Engineer: The target is 7-cyano-7-deazaguanine synthase from Planctomycetota: MHGTKLNQNDSSVAVLLSGGLDSSLMLAKLVEDGRCVAPLYVRSGLFWEQAELAAVRRILAWFADRVRPLAILELPVRDIYGDHWSLTGEQIPDADSPDEAVFLPGRNLLLLVKAGLWCRQQGVPFLALGILDTNPFADASEEFLRTVETALNLYGDPPLQIIRPLQGVSKTEWMKWGQRWPLHETFSCIAPMDGLHCGGCNKCAERRRAFREAGIPDLTRYASDLDGKSVSPA

The starting nanobody, numbered sequentially, is: QLQLVESGGGLVQAGGSMRLSCAASGTSSFNTMGWHRQAPGKQRELVAKIALVVPDYDDSVKGRFTISRDNTKNTVYLQMNSLKVEDTAVYYCAARDYLLGPSLYWGQGTQVTVSS

In silico complex, binder last:
């Protein structure tokens, strides 16, 4: 029987994964809702890509055969980003940096166009991003998402919808709900050290704060905490 | 196809109790369900909402009303205790379905009347 899994319940959802808390919780939510999930990862040559993709594979293992095989899409950006810190790993925003310092130019637009075209070619009607209501960036706004959706749909039927499965619920509540999964296996760091969270970058600081605010023990292994001593408990 | 079916309204004496129910058809795509009310001549206002497990209440009903959710039945409940005449209103079930966007989807409403 060819193609039956592609039309399993008309609720097939492509999921853009980054291996972080938000995209992983979104993945868990969609699987728990009984959606047919098509996981996507976009390779762009980011400094932390190897650690990020390893985390994506760990998180997909939480669901075994309840998701489709990971699709990896290629979207090199050096010809646009040049020697940007996100490609070189030099001058990575630290814990004291403002959040706008980690903004990647046009990142959501690049991801949505690449993944959206994949969805249309594959007949997948939904494309999901793990965007929370508190995200302040212009390329995470409803207006932006509707604009990209409109552009992707100019090429005819069937229509694609860009959705935000995490909307309407705080990150703290998502984390409390999701603590049944090993959240320490997710990856947020932009300056990994031997595959570990560095502990000192802007995203590591955000991660520590998120666990603290949720009241969940942070079992993440941070390189900055490993002063030649024992490894953090698993 | 999304449908919100409300039940449980009616007439009750002040100080009494009433339980409202709202069943949502379809899938488990609702992140947030809740209740709003509209008294005669007033704007519709939030009474209570519940996301996945965490309830949130308007100050006027804290300690008197309890919202709960049965995810296996896609049903939200509002237990209303110590009812006051001021609680008289049309009560509307509301839900946010992430397949339909950020807007709330509404039920048709059920009348709650609290007599003195």
């Amino acid at each position: 029987m060819h193609g039956t899994k592609l039309n399993q319940n008309d609720s097939s959802v492509a999921v853009l994964l980054s291996g972080g808390l938000d995209s992983s919780l979104m993945l868990a939510k969609l699987v728990e809702d009984g959606r047919c999930v098509a996981p996507l990862y976009v390779r762009s040559g980011l400094f932390w890509e190897q650690a990020e993709l390893a985390a994506v594979r760990r998180i997909l293992a939480w669901f075994a055969d309840r998701v489709r095989p990971l699709a990896i899409l290629e979207l090199p950006v050096r010809d646009i980003y040049g020697d940007h810190w996100s490609l070189t790993g030099e001058q990575i925003p630290d814990a004291d940096s403002p959040d706008e310092a980690v903004f990647l130019p046009g990142r959501n637009l690049l991801l949505l166009v690449k993944a959206g075209l994949w969805c249309r070619q594959q007949g997948v009607p939904f494309l999901a991003l793990g965007i929370l209501d508190t995200n302040p960036f212009a390329d995470a706004s409803e207006e932006f998402l509707r604009t990209v959706e409109t552009a992707l749909n100019l090429y005819g039927d069937p229509p694609l919808q860009i959705i935000r499965p995490l909307q309407g619920v705080s990150k703290t509540e998502w984390m409390k709900w999701g603590q049944r999964w090993p959240l320490h296996e997710t990856f947020s760091c932009i300056a990994p050290m031997d595959g570990l969270h560095c502990g000192g970058c802007n995203k590591c600081a955000e991660r520590r704060r998120a666990f603290r605010e949720a009241g969940i023990p942070d079992l993440t292994r941070y390189a900055s905490d490993l002063d030649g001593k024992s490894v953090s408990p698993a | 196809q999304l449908q919100l079916v409300e039940s449980g309204g009616g007439l009750v004496q002040a100080g009494g109790s009433m339980r409202l129910s709202c069943a949502a058809s379809g899938t488990s795509s609702f992140n947030t369900m809740g209740w709003h009310r509209q008294a005669p001549g007033k704007q519709r206002e939030l009474v209570a909402k519940i996301a996945l497990v965490v309830p949130d209440y308007d100050d006027s009903v804290k300690g008197r009303f309890t919202i709960s959710r049965d995810n296996t039945k896609n049903t939200v409940y509002l237990q209303m205790n110590s009812l006051k005449v001021e609680d008289t209103a049309v009560y509307y079930c509301a839900a946010r379905d992430y397949l339909l966007g950020p807007s709330l989807y509404w039920g048709q409403g059920t009348q709650v009347t609290v007599s003195s």

Analyst: Every structure and binding effect here is a model's prediction, presumably a reasonable guess, but never a measurement.

Engineer: What happens with proline in place of Thr27 and threonine in place of Ser28, in the binder's CDR1?

Analyst: Thr27 grazes target Arg35, and Ser28 brushes target Lys29 and Asp33. The mutant underperforms the start in silico. It has no reliable pose, so contacts cannot explain why.

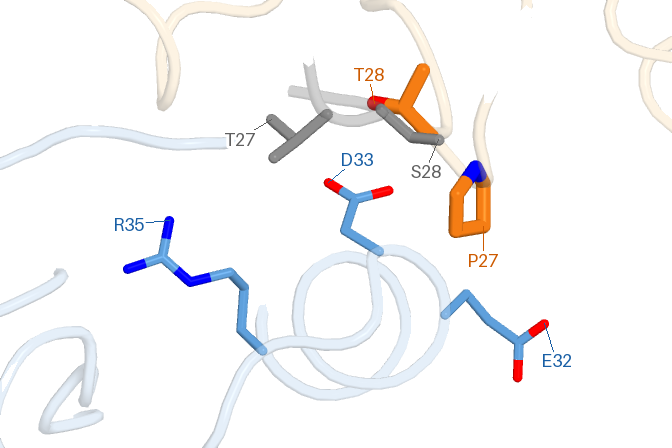
Proline at 27 and threonine at 28 near target Asp33 and Arg35, with old side chains gray, new ones orange and target residues blue. These views use one predicted model apiece and draw its polar contacts as dashes; the text follows the consensus of the predictions, so the two can differ.

Engineer: And valine in place of Leu52, with tyrosine in place of Val54, in CDR2?

Analyst: Leu52 nestles against target Val169, Trp174 and Trp177. Val54 rests on target Glu173, to which both backbones hydrogen-bond. Predicted affinity falls sharply, and no convincing pose emerges. Valine may underfill the hydrophobic patch, or tyrosine may crowd the helix.

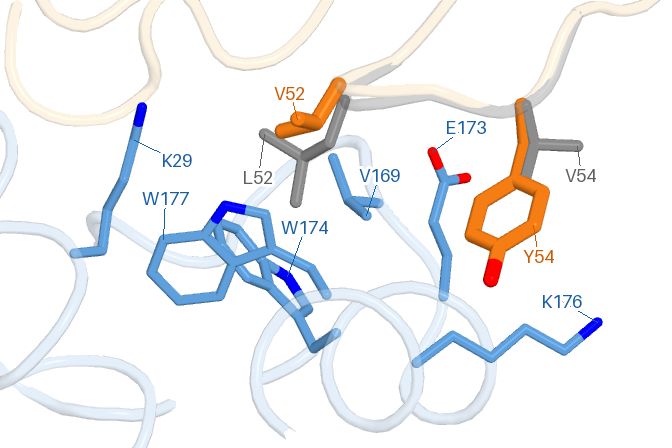
Valine at 52 and tyrosine at 54, overlaid on the earlier pose, near target Val169, Glu173 and Trp177.

Engineer: What about tyrosine in place of Asn31 and lysine in place of Leu52?

Analyst: Asn31, in CDR1, hydrogen-bonds to the target backbone at Pro165 and Gln167 and, like Leu52, contacts target Val169 and Trp174. The pair is predicted to weaken binding greatly. Placement is uncertain, but lost hydrogen bonds or a charge on hydrophobic surface could be responsible.

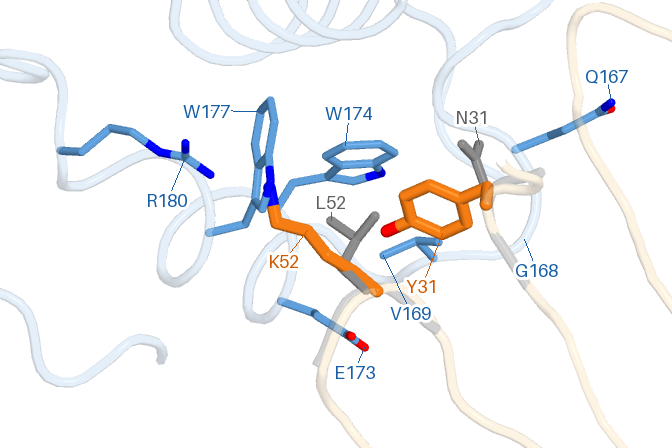
Tyrosine at 31 and lysine at 52, overlaid on the earlier pose, near target Gln167, Val169 and Trp174.

Engineer: Glycine in place of Phe30, with proline in place of Gly101?

Analyst: Phe30 skims target Lys29, and CDR3's Gly101 skims target Gln167. Predicted affinity falls, with no dependable pose. Both mutations alter backbone flexibility, which might disturb the loops.

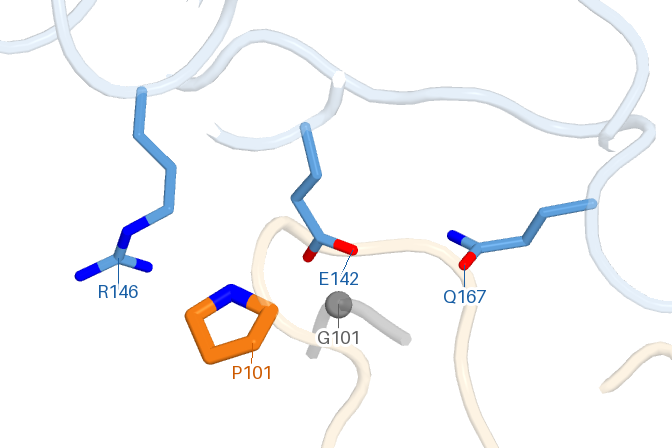
Proline at 101 near target Glu142, Arg146 and Gln167.

Engineer: How does aspartate in place of Val53 fare?

Analyst: Val53, in CDR2, hydrogen-bonds through its backbone to target Glu173. This mutant far outperforms the start in silico and becomes the running best. Asp53 forms a salt bridge with target Arg180, and Leu52 gains contact with target Lys29, although CDR2's backbone bonds to Glu173 and Asn31's bond to Gln167 disappear. A polar side chain probably suits the arginine's surroundings better than valine.

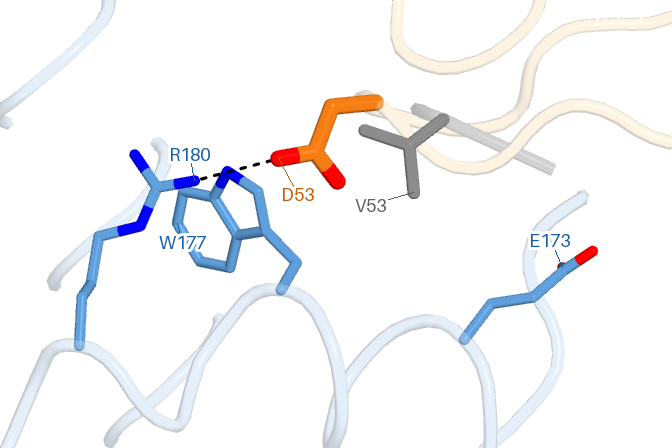
Aspartate at 53 with target Glu173, Trp177 and Arg180.

Engineer: Then threonine in place of Asp53, with serine in place of Asp56?

Analyst: Asp53 holds that salt bridge, while Asp56 has no lasting target contact. Predicted affinity is essentially unchanged, so both aspartates stay. Thr53 only brushes target Trp177, and Ser56 finds no steady partner. Being small and polar may matter more at 53 than charge, unless the serine offsets a loss.

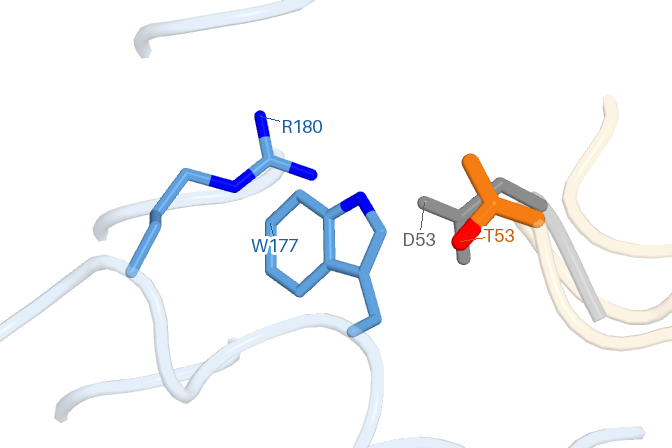
Threonine at 53 near target Trp177 and Arg180.

Engineer: In CDR3, what about alanine in place of Tyr98 and phenylalanine in place of Leu99?

Analyst: Tyr98 lies against target Leu30, Ile163 and Pro165 and hydrogen-bonds to Asp33. Leu99 contacts target Phe126 and Ile163, and its backbone bonds to Gln161. The mutant underperforms the running best in silico. Ala98 merely grazes target Arg164 and Pro165, while Phe99 settles against target Val13, Leu30, Arg35 and Ile163. Binder Arg96 and Pro102 also lose contacts. The new packing apparently cannot replace what the loop gives up.

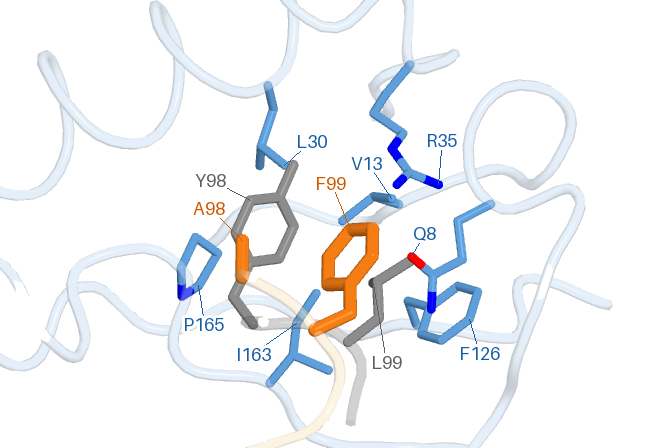
Alanine at 98 and phenylalanine at 99 among target Leu30, Phe126, Ile163 and Pro165.

Engineer: And tryptophan in place of Asp53?

Analyst: The aspartate pairs with target Arg180. Predicted affinity falls steeply, leaving no trustworthy pose. Since threonine appears tolerated, bulk is a likelier cause than lost charge alone.

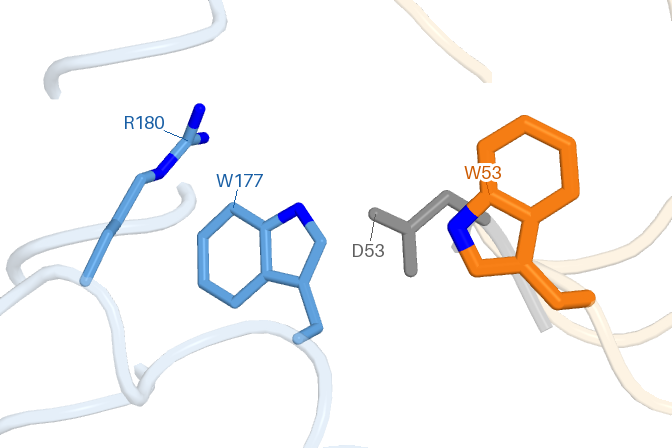
Tryptophan at 53 near target Trp177 and Arg180.

Engineer: Glutamine in place of Thr27?

Analyst: Thr27 lightly touches target Arg35. The mutant performs about the same in silico and is not kept. Gln27 makes no persistent contact, suggesting a peripheral position.

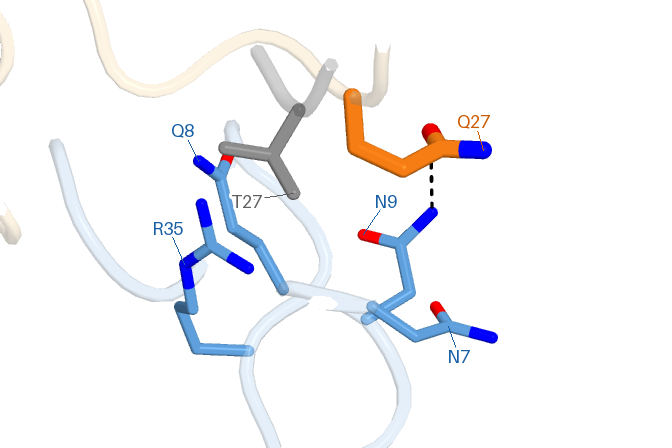
Glutamine at 27 near target Gln8 and Arg35.

Engineer: What does tryptophan in place of both Leu52 and Leu99 do?

Analyst: Leu52 sits among target Lys29, Val169, Trp174 and Trp177, and Leu99 against target Phe126 and Ile163. The mutations are predicted to weaken binding severely. No clear pose results; either ring may be too large for its site.

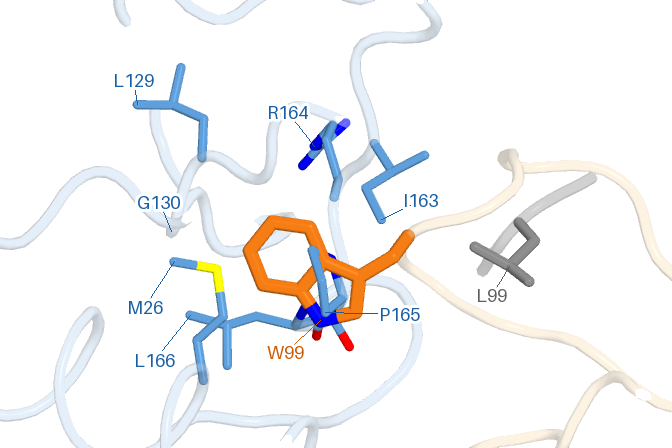
Tryptophan at 99, overlaid on the earlier pose, near target Ile163 and Pro165.

Engineer: Lysine in place of the binder's Ser29, with alanine in place of Leu52?

Analyst: Ser29 brushes target Asp33 and Arg35, while Leu52 covers its hydrophobic patch. In silico, the mutant underperforms by a wide margin and cannot be placed reliably. Alanine probably sacrifices packing, though lysine near target Arg35 could also hurt.

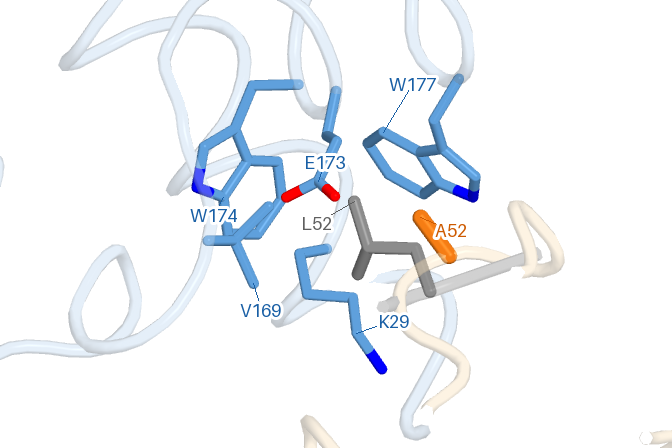
Alanine at 52, overlaid on the earlier pose, near target Val169, Trp174 and Trp177.

Engineer: How about isoleucine in place of Phe30 and valine in place of Thr32?

Analyst: In CDR1, Phe30 grazes target Lys29, and Thr32 hydrogen-bonds to the backbone of target Gly168. Predicted affinity rises, and both mutations join Asp53 in the running best. Ile30 still grazes Lys29, and Val32 skims target Gly168 and Val169. Binder Ser29 gains a hydrogen bond to target Arg35, while Asn31 loses its packing against target Trp174. The loop may settle more favorably, but neither mutation can be credited alone.

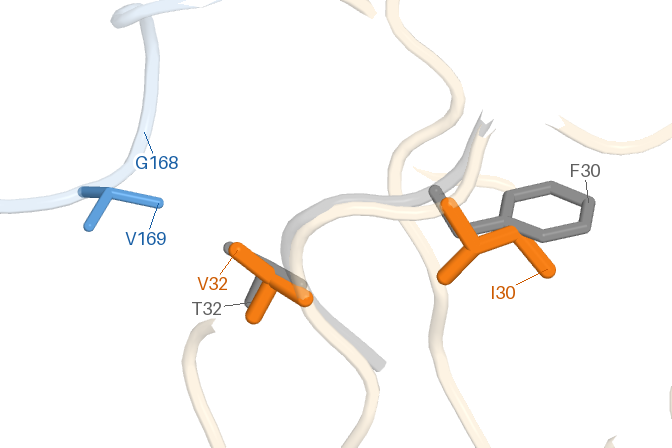
Isoleucine at 30 and valine at 32, with target Gly168 and Val169.

Engineer: Threonine in place of Asn31, with arginine in place of Tyr98?

Analyst: Asn31 bonds to the backbone of target Pro165. Tyr98 rests against target Leu30, Asp33 and Pro165, hydrogen-bonding to Asp33. Predicted affinity falls a long way, and the pose is unresolved. Threonine may miss the backbone bond, or arginine may fit the tyrosine's partly hydrophobic site poorly.

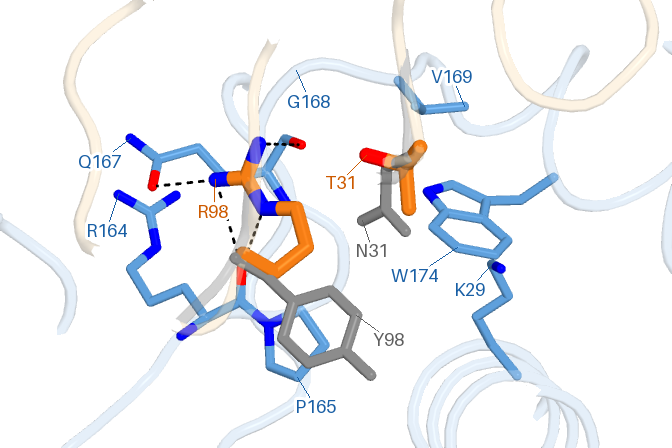
Threonine at 31 and arginine at 98 near target Lys29, Pro165 and Gln167.

Engineer: What about lysine in place of Val32?

Analyst: Val32 makes only glancing contact with target Gly168 and Val169. Predicted affinity holds level, so valine stays. Lys32 lies against Gly168 and hydrogen-bonds to its backbone, and Leu99 gains contact with target Ile163. The position seems permissive, and added contacts need not bring an advantage.

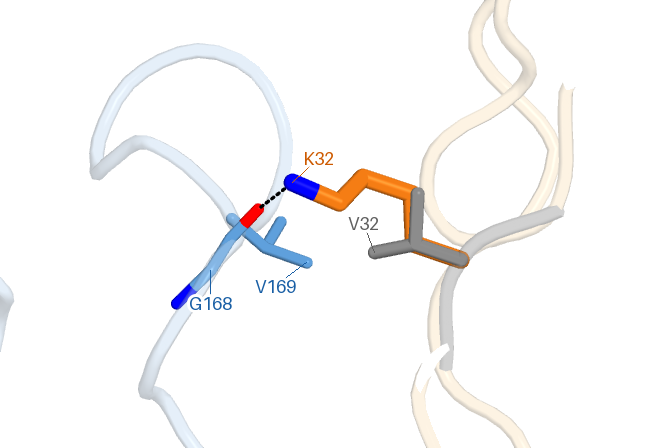
Lysine at 32 beside target Gly168 and Val169.

Engineer: And asparagine in place of Asp56?

Analyst: In the running best, CDR2's Asp56 sits near the likewise negative target Glu173. Predicted binding hardly changes, and the mutation is not kept. Asn56 replaces the like-charge pairing with a hydrogen bond to Glu173; the contacts do not explain why this brings no gain.

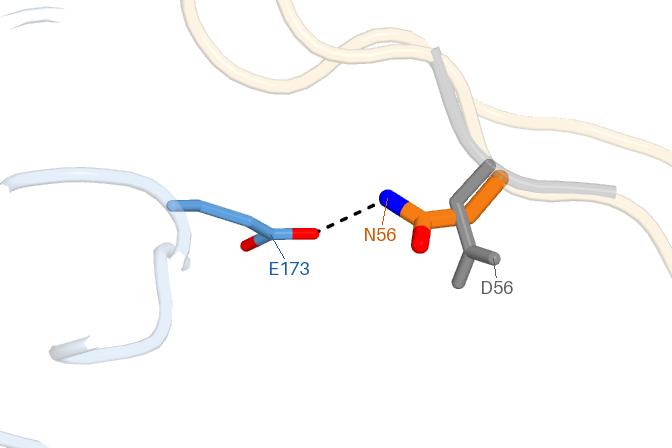
Asparagine at 56 beside target Glu173.

Engineer: Which design comes out best overall?

Analyst: The one carrying Ile30, Val32 and Asp53, which far outperforms the start in silico, with moderate confidence in its modelled interface: QLQLVESGGGLVQAGGSMRLSCAASGTSSINVMGWHRQAPGKQRELVAKIALDVPDYDDSVKGRFTISRDNTKNTVYLQMNSLKVEDTAVYYCAARDYLLGPSLYWGQGTQVTVSS

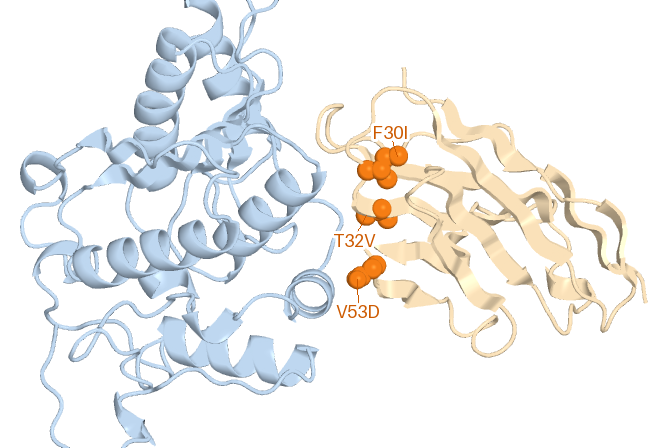
The final complex, with target pale blue, binder pale orange and side chains differing from the start as orange spheres.

Engineer: What does this target want from a binder?

Analyst: The predictions favor a medium-sized hydrophobic residue at 52, such as leucine, against target Val169, Trp174 and Trp177, and a small polar one at 53, such as aspartate, near target Arg180. They also favor keeping Tyr98 against target Leu30, Asp33 and Pro165, Leu99 against target Phe126, and Asn31 bonded to the target backbone. Ile30 and Val32 help as a pair, while positions 27, 32 and 56 tolerate some variety.

They disfavor tryptophan at 53, and mutants that shrink, enlarge or charge position 52 or replace Asn31, Tyr98 or Leu99. Caution also applies to introducing proline or glycine into the loops. Apart from position 53, these warnings rest on paired mutations, so each residue's share remains uncertain.